Mutations in a minibinder against an Lrp/AsnC family transcriptional regulator

The starting design was a 72-residue minibinder, modelled with its third strand paired along a strand of the target, an Lrp/AsnC family transcriptional regulator from Rhodobacterales. All structures and binding outcomes described here were computed, and none was measured.

Target sequence: MLDDIDRRILRLLQADPATAMPELAEATGLTPARATRRVDRLRADRIIQGSHAIIHWPALGYAVSVSLRITLDKAVARAFDEFISAARAVPEVIEIQTFLGRVDVRLSLIARDLSDYQRIYREDVLTLPHIADIEALMTVASVKSDESLPL

Starting design: MTKKERMLELVDKMFDLMSEIAERYSPEEIEEFFETFGFYMRLGDDFSIHLYGADENEDGELNFYYRVKINN

Computed backbone of the complex, before any changes:
């Protein structure tokens, strides 16, 4: 069962997942060792399952982002499980969302540019099993410039 | 040329068109193009590809909307 100290830890980490352990300990009245032990137990019990950052991918050189809505072949009984297993192996797929009914899957992908995405699409997306339909929104970021350069 | 190779050739043509649109056309020209023409290709009943829209978002990024249907 979660006690009041555990709940306070969770509130602090929910508000700021980057809270340093000494700071967390001070805020909860624990020694750093005891705070660490509580956090480790919360992770082991899967009360804390992780955290994630929202990344601005174009700043890292990924100018293309793609949202794919994929409809699977309804006649294939193992289509969902086989598709998900294969999709997890594609490095450029940064998110997989599944829906009730296990027929529709949404993939989020990143690529450096259109040419890079074309390669990924040919080699890693269209080779995924059991696809019946892909509907896509592809966004291509542009690099802003305050000047015109002669070419 | 196998069916798979022909399908990939059609996909390549769609990406070539996207690149040309991104490189050469203003947002106004793009909007007019898709109101009038669009881009649709198919290989019998087994495969179709439809680039049916493009526009520019508030941040100046170019969006493409496409659909691929595959009958196995």
């Amino acid at each position: 069962m979660l006690d009041d100290i555990d709940r306070r830890i969770l509130r602090l980490l929910q508000a700021d997942p980057a809270t340093a352990m000494p700071e967390l300990a001070e805020a909860t009245g624990l020694t750093p060792a005891r705070a660490t032990r509580r956090v480790d137990r919360l992770r082991a019990d899967r009360i804390i399952q992780g955290s994630h950052a929202i990344i601005h991918w174009p700043a890292l050189g990924y100018a293309v982002s793609v949202s794919l809505r994929i409809t699977l072949d309804k006649a294939v009984a193992r289509a969902f499980d086989e598709f998900i297993s294969a999709a997890r192996a594609v490095p450029e797929v940064i998110e997989i969302q599944t829906f009730l009914g296990r027929v529709d899957v949404r993939l989020s992908l990143i690529a450096r540019d259109l040419s890079d995405y074309q390669r990924i699409y040919r080699e890693d997306v269209l080779t995924l099993p059991h696809i019946a339909d892909i509907e896509a929104l592809m966004t291509v970021a542009s690099v802003k410039s305050d000047e015109s350069l002669p070419l | 040329m196998t069916k798979k190779e022909r399908m990939l050739e059609l996909v390549d043509k769609m990406f070539d068109l996207m690149s040309e649109i991104a490189e050469r056309y203003s947002p106004e020209e793009i909007e007019e193009f898709f109101e009038t023409f669009g881009f649709y290709m198919r290989l019998g009943d087994d495969f179709s590809i439809h680039l049916y829209g493009a526009d520019e978002n508030e941040d100046g990024e170019l969006n493409f909307y496409y659909r691929v249907k595959i009958n196995n």

Backbone hydrogen bonds joined binder Leu62, Phe64, Tyr66, Val68 and Ile70 to target Val140, Met138, Ala136, Ile134 and Ala132, respectively. Binder Arg67 formed a salt bridge with target Asp133. The binder's first helix lay against a target helix, where Phe15 packed against target Tyr117, Gln118 and Tyr121, and Asp12 bonded to target Gln118 and Arg122.

Each design was compared with the parent sequence, meaning the best one up to that point. All mutations were in the binder.

1. Val68 to Thr with Asn72 to His was strongly favored by the calculation. Thr68 kept the backbone bond to target Ile134 and added a hydrogen bond to target Tyr121. Threonine resembles valine in shape and suits a strand, but also offers a hydroxyl. His72 bonded to the backbone of target Ile131, which Asn72 had only grazed. Either new bond could have contributed, and both mutations entered the parent sequence.

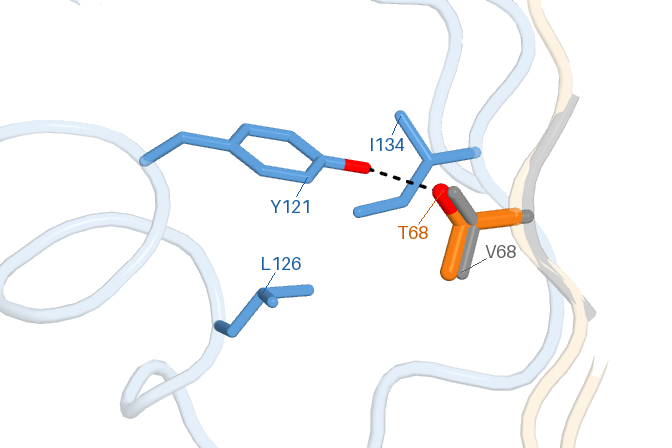
Val68 to Thr near target Tyr121, Leu126 and Ile134, with the old side chain in gray, the new one in orange and target residues in blue. The close-ups each come from a single predicted structure, whose polar contacts are dashed; the discussion ignores those that don't recur across predictions.

2. Glu61 to Asn with Tyr65 to His ranked lower than the parent sequence and was dropped. Asn61 still lay against target Thr139 and Ala141 and gained a bond to the Ser142 backbone. His65 remained on target Leu137, though its smaller, more polar ring may have covered the leucine less well. In the first helix, Met18 gained contact with target Leu114 while Val11 lost target Leu126.

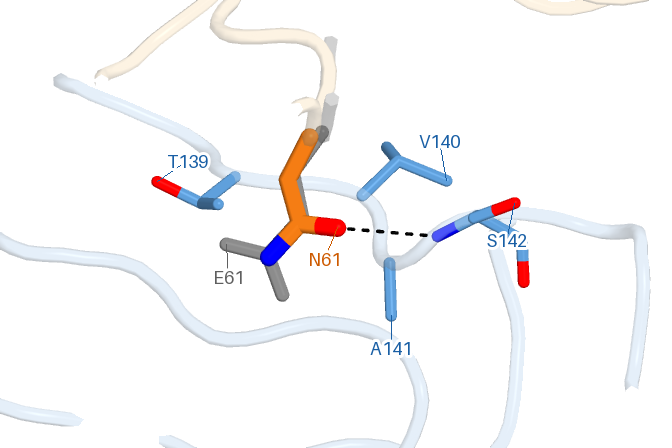
Glu61 to Asn beside target Thr139, Val140, Ala141 and Ser142.

3. Ile21 to Leu, Ala22 to Met and Asn63 to Gln were together predicted to be beneficial, and all were kept. Met22 reached target Val140, with which alanine had made no steady contact. The longer Gln63 retained its contact with target Leu137 and hydrogen bond to Thr139, and now also packed against Thr139. Position 21 stayed off the interface. Added packing plausibly explained the gain, although Val11 lost contact with target Leu126 and Phe64 with target Val140.

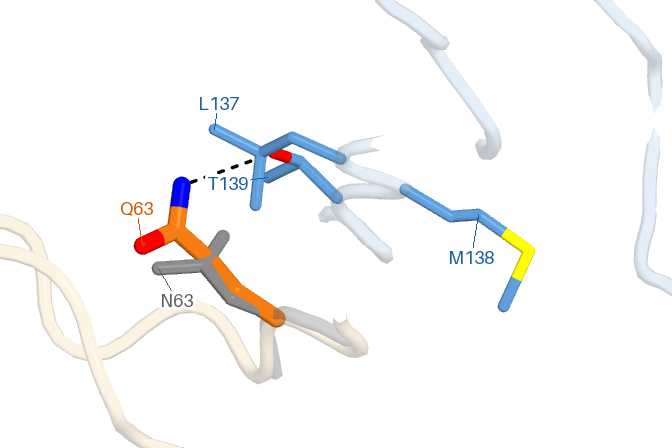
Asn63 to Gln beside target Leu137, Met138 and Thr139.

4. Gly38 to Ser, Gln63 to Glu and His72 to Gln were predicted to be neutral as a set, and the parent sequence stood. Glu63 kept its packing but lost the hydrogen bond to target Thr139. Gln72 gave up histidine's contacts with target Asp73 and Ile131, and position 38 stayed clear of the target. The lost contacts therefore seemed dispensable, which pointed toward Thr68 as the likelier source of the gain in design 1.

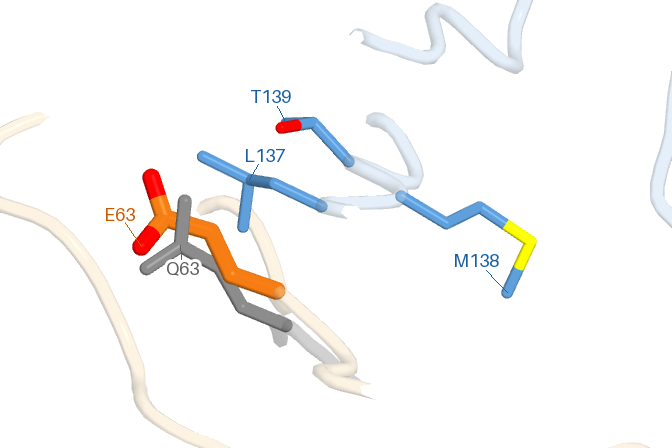
Gln63 to Glu beside target Leu137, Met138 and Thr139.

5. Glu61 to Met, Tyr65 to Trp and Arg67 to Pro scored far below the parent sequence and were discarded. The binder could not be placed reliably, so the new contacts were unknown. Proline could not maintain the salt bridge to target Asp133 and tends to distort strands, making it a plausible cause. The residues lying against target Thr139, Ala141 and Leu137 had also changed.

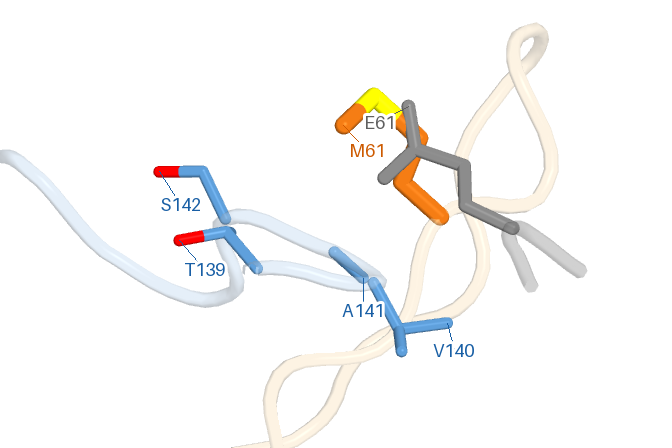
Glu61 to Met near target Thr139, Val140, Ala141 and Ser142.

6. The calculation strongly disfavored Gln63 to Phe, Tyr66 to Leu and His72 to Asp, leaving the parent sequence in place. The binding mode became uncertain. Tyr66 had packed against target Tyr117, Tyr121 and Ala136 and hydrogen bonded to Tyr117, and leucine offered neither its ring nor its hydroxyl. Asp72 may also have placed a like charge near target Asp73.

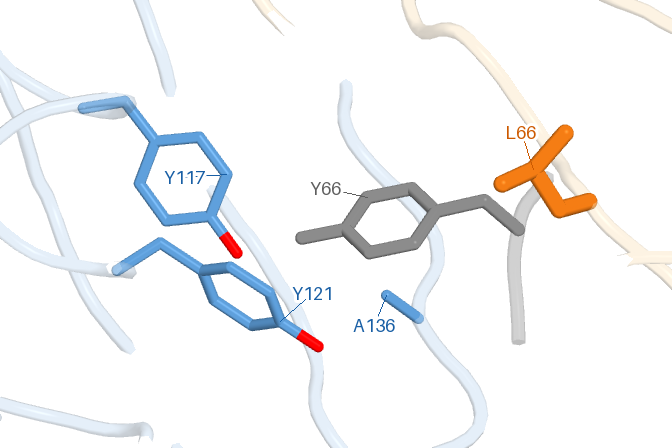
Tyr66 to Leu, overlaid on the earlier pose, with target Tyr117, Tyr121 and Ala136.

7. Leu8 to Asp, Asp12 to Asn and Arg67 to Trp ranked much worse and were not kept. No dependable complex emerged. The mutations removed the charges behind the salt bridges from Asp12 to target Arg122 and from Arg67 to target Asp133. Asp8 brought a new negative charge, but apparently did not compensate, and it lacked the hydrophobic surface that leucine had laid against Arg122.

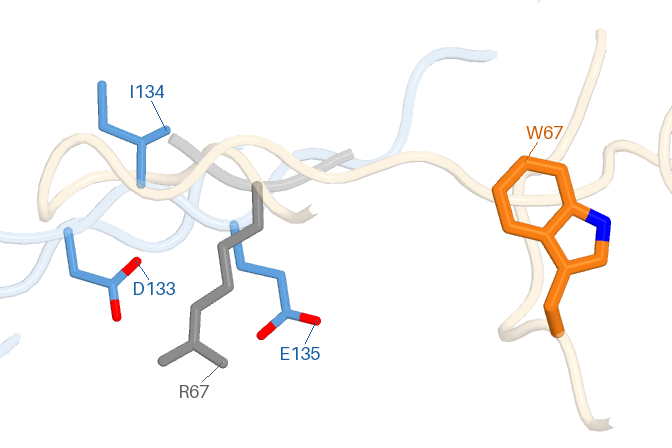
Arg67 to Trp, overlaid on the earlier pose, with target Asp133, Ile134 and Glu135.

8. Phe15 to Met, Arg67 to Phe and Thr68 to Ser were predicted to be highly deleterious, gave no reliable placement and were dropped. Phe15 had sat among target Leu114, Tyr117, Gln118 and Tyr121, a surface that flexible methionine might fill less well. Phe67 could not form a salt bridge with target Asp133. Ser68 kept a hydroxyl but lacked threonine's strand-favoring branch.

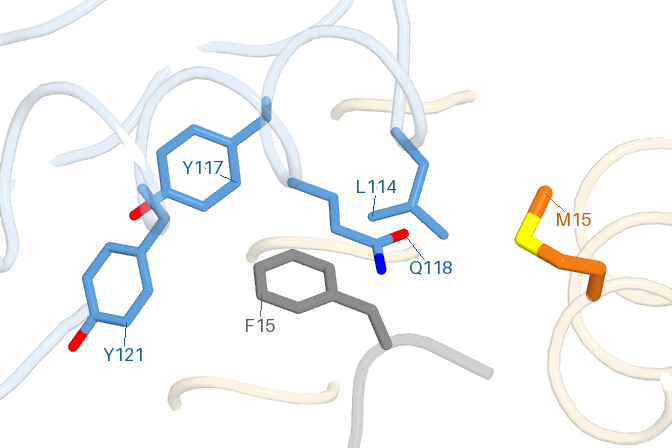
Phe15 to Met, overlaid on the earlier pose, with target Leu114, Tyr117, Gln118 and Tyr121.

9. With Tyr52 to Trp, Tyr66 to Ser and Arg67 to Lys, the design ranked far lower and was set aside. Its position on the target was unresolved. Trp52 lacked the hydroxyl available for bonding to target Glu135, and Ser66 was probably too short to reach target Tyr117 and Tyr121. Lys67 preserved the positive charge, but with these accompanying mutations its adequacy could not be judged.

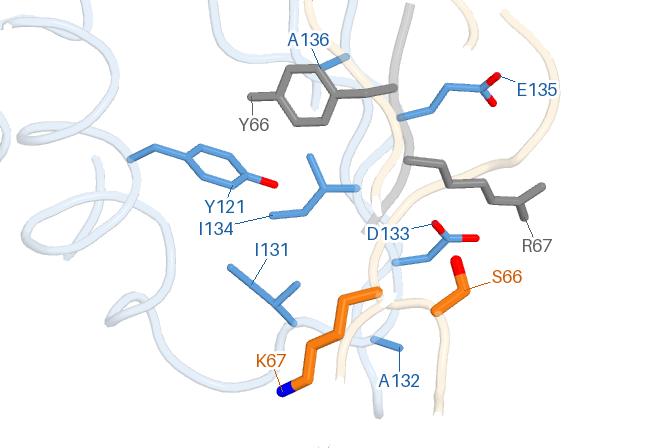
Tyr66 to Ser and Arg67 to Lys, overlaid on the earlier pose, with target Tyr121 and the stretch from Ile131 to Ala136.

10. Met7 to Lys, Phe64 to Leu and Thr68 to Val scored well below the parent sequence, which was retained. Position 7 made no lasting target contact, and Leu64 preserved both the packing and the backbone bond with target Met138. Val68 kept its backbone bond to target Ile134 but lost the hydrogen bond to Tyr121. This mirrored design 1 and supported a role for the threonine hydroxyl, although the other mutations may have contributed.

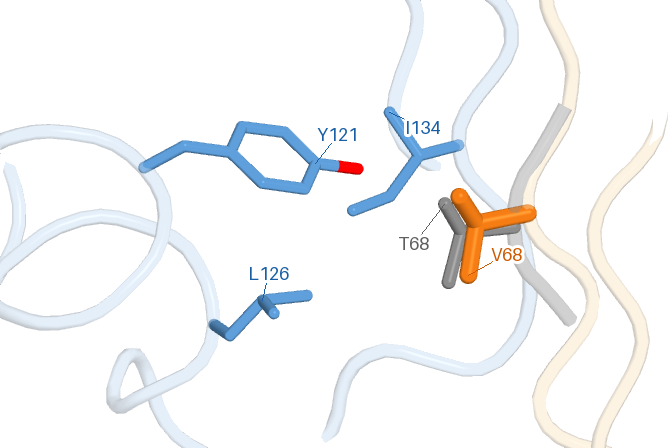
Thr68 to Val near target Tyr121, Leu126 and Ile134.

11. Phe15 to Leu, Arg67 to Pro and Ile70 to Phe were heavily disfavored by the calculation and went no further. The model found no convincing arrangement. Leu15 offered less surface to the target helix, and Pro67 again removed the partner of target Asp133 while probably straining the strand. Phe70 added bulk where isoleucine had rested on target Ile131.

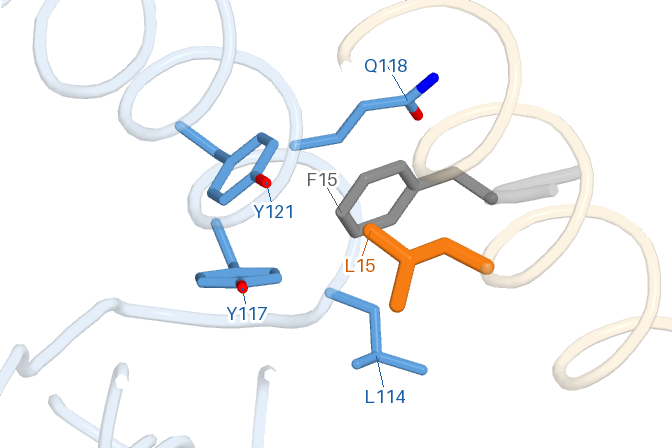
Phe15 to Leu near target Leu114, Tyr117, Gln118 and Tyr121.

12. Phe15 to Leu, this time with Tyr65 to Lys and Ile70 to Val, ranked far below the parent sequence and was discarded. Placement was unreliable even with Arg67 intact. Each mutation reduced the nonpolar surface available for packing, against the target's helix, Leu137 and Ile131, respectively, and the losses may have added up.

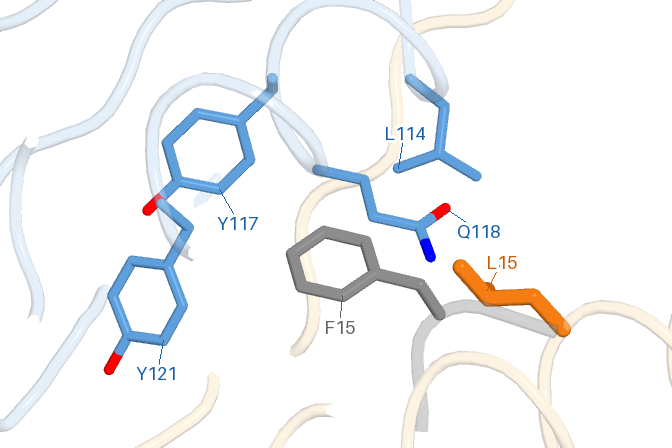
Phe15 to Leu, overlaid on the earlier pose, with target Leu114, Tyr117, Gln118 and Tyr121.

13. Asp12 to Asn, Tyr65 to Arg and Ile70 to Met were predicted to be strongly deleterious and were not adopted. No trustworthy complex was obtained. Asn12 could still form hydrogen bonds, but had no charge to pair with target Arg122. Arg65 replaced the ring over target Leu137 with a charged chain, and Met70 exchanged a branched side chain for a flexible one beside target Ile131.

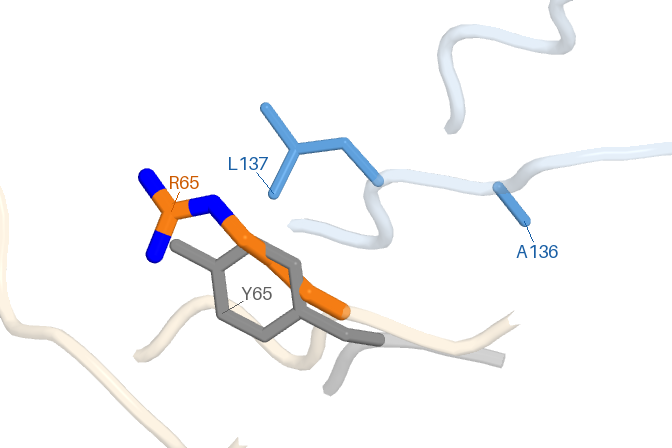
Tyr65 to Arg near target Ala136 and Leu137.

14. Phe15 to Leu, Tyr66 to Phe and Lys69 to Ile ranked much lower, so the parent sequence stayed. The binding mode was again undefined. Phe66 kept the ring but lacked the hydroxyl for bonding to target Tyr117, while Lys69 had only brushed target Ala132 and Asp133. Leu15 had also appeared in designs 11 and 12, so the result could not be assigned to the missing hydroxyl.

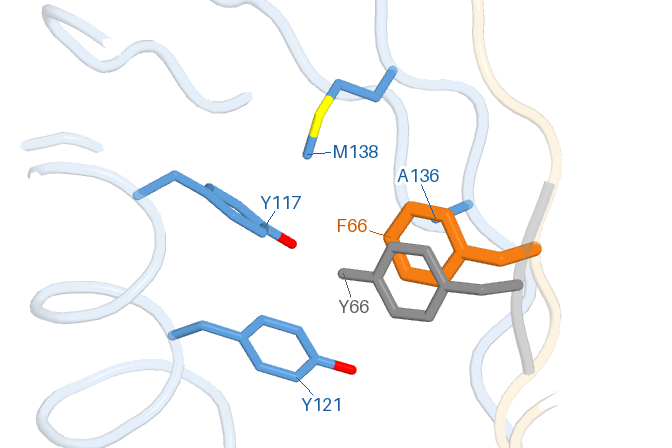
Tyr66 to Phe near target Tyr117, Tyr121, Ala136 and Met138.

15. The combination of Gln63 to Arg, Phe64 to Trp and Tyr66 to Asn scored far below the parent sequence and was dropped. It yielded no credible placement. Asn66 removed the aromatic surface facing target Tyr117 and Tyr121, and the larger Trp64 may have crowded target Met138. Arg63 introduced length and charge over target Leu137 and Thr139.

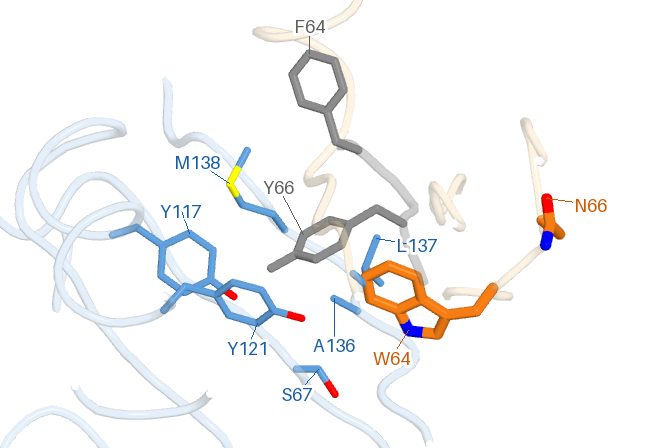
Tyr66 to Asn and Phe64 to Trp, overlaid on the earlier pose, with target residues including Tyr117, Tyr121, Ala136 and Met138.

16. Tyr52 to Ser, Glu61 to Lys and Leu62 to Phe were strongly disfavored by the calculation and were not kept. The complex was poorly defined. Ser52 was probably too short to reach target Glu135, and Lys61 reversed the charge beside target Thr139 and Ala141. Leu62 had bonded to target Val140 through its backbone, so the earlier contacts did not explain any effect of Phe62.

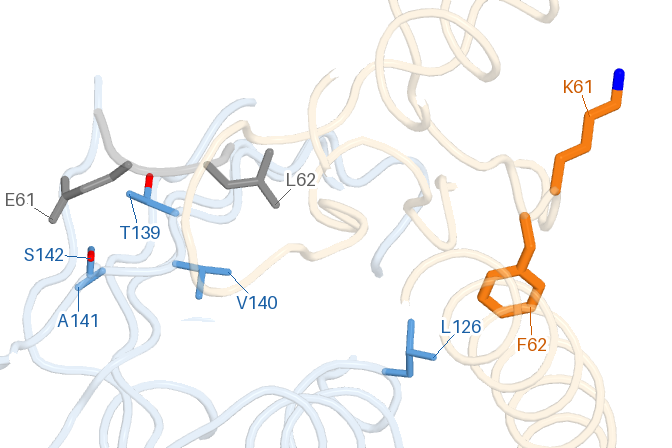
Leu62 to Phe and Glu61 to Lys, overlaid on the earlier pose, with target Leu126 and Thr139 to Ser142.

17. Phe37 to Asn, Glu56 to Val and Glu61 to Asn ranked higher, and this design became the parent sequence. Asn61 packed against target Val140 and Ala141, where glutamate had met Thr139 and Ala141, and its amide bonded to the Ser142 backbone. Positions 37 and 56 had no steady target contact, though they may have influenced the binder's own fold. The same Ser142 bond had formed in design 2, suggesting that His65 was the liability there, but Asn61 was never tested alone.

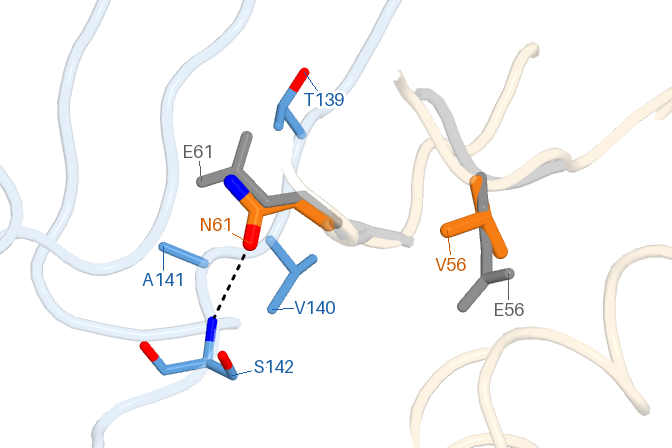
Glu61 to Asn and Glu56 to Val, with target Thr139, Val140, Ala141 and Ser142.

18. Asn57 to Arg, Phe64 to Val and Tyr66 to Gln ranked far worse than the parent sequence and were discarded. The binder had no reliable position. Asn57 had made only marginal contact with target Thr139. The likelier cause was the loss of both aromatic rings, which had covered target Met138, Tyr117 and Tyr121.

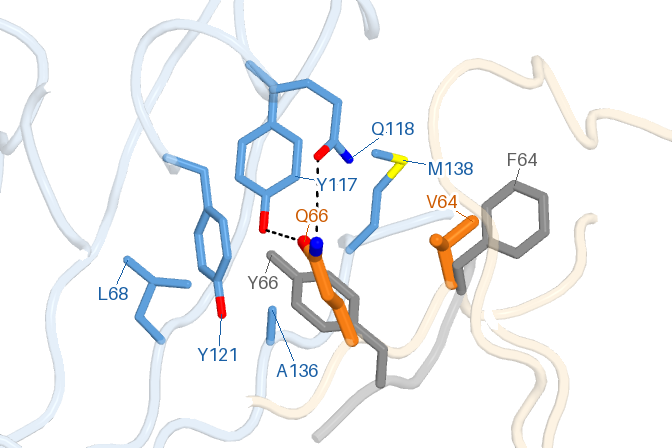
Tyr66 to Gln and Phe64 to Val, with target residues including Tyr117, Tyr121, Ala136 and Met138.

19. Val11 to Phe, Arg67 to Tyr and Lys69 to Arg were predicted to be severely deleterious and were not carried forward. The modelled placement was uncertain. Phe11 may have been too large where valine had met target Tyr121. Tyr67 removed the charge that had lain against target Asp133 and Glu135, and a conservative change at the peripheral position 69 evidently did not make up for these mutations.

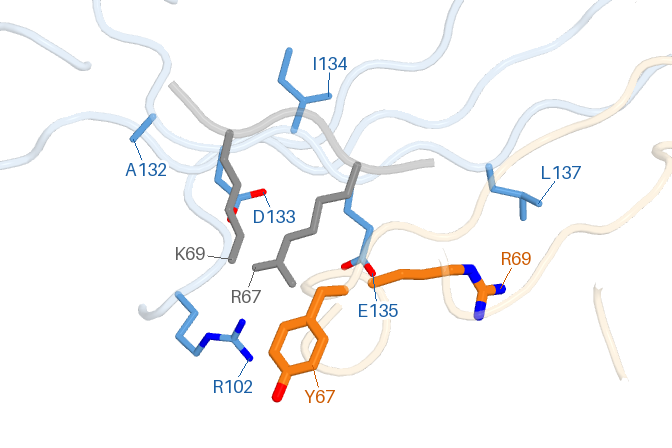
Arg67 to Tyr and Lys69 to Arg, overlaid on the earlier pose, with target residues including Ala132, Asp133 and Glu135.

Design 17 was the best overall. It ranked far above the starting design and had a confidently predicted interface. It carried Thr68 and His72 from design 1, Leu21, Met22 and Gln63 from design 3, and its own Asn37, Val56 and Asn61.

Final design: MTKKERMLELVDKMFDLMSELMERYSPEEIEEFFETNGFYMRLGDDFSIHLYGADVNEDGNLQFYYRTKINH

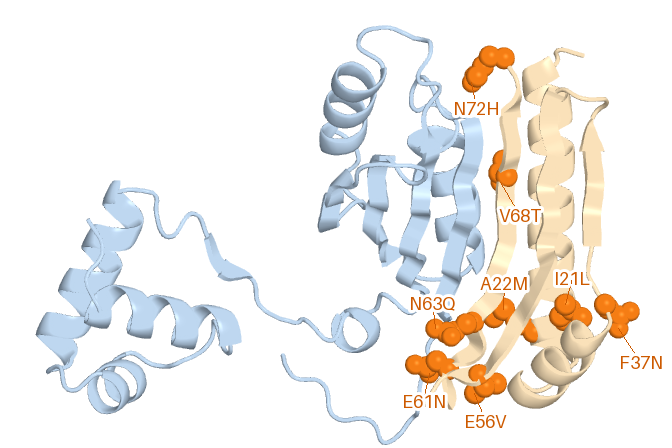
The final complex, with the target in pale blue, the binder in pale orange and side chains that differ from the start as orange spheres.

The predictions favored a binder that paired an unbroken strand with target Ala132 to Val140 and covered the neighboring target helix. Target Tyr117 and Tyr121 were central, met by aromatic Phe15 and Tyr66 and by Thr68, whose small, branched, hydroxyl-bearing side chain had the best support of any mutation. Opposite charges were favored at Asp12 for target Arg122 and at Arg67 for target Asp133, along with the hydroxyl of Tyr52 for target Glu135.

The preferred packing placed binder Phe64 on target Met138, Tyr65 on Leu137, Ile70 on Ile131 and Met22 on Val140, with Leu8 and Val11 against the target helix. Amides at binder positions 61 and 63 suited the end of the target strand, although the side-chain bonds at 63 and 72 appeared optional.

The calculations argued against proline in the pairing strand, loss of either salt bridge, and replacement of the residues at binder positions 15 and 64 to 67, even with similar side chains. Because mutations were always tested in groups, these preferences remained inferences about predicted binding.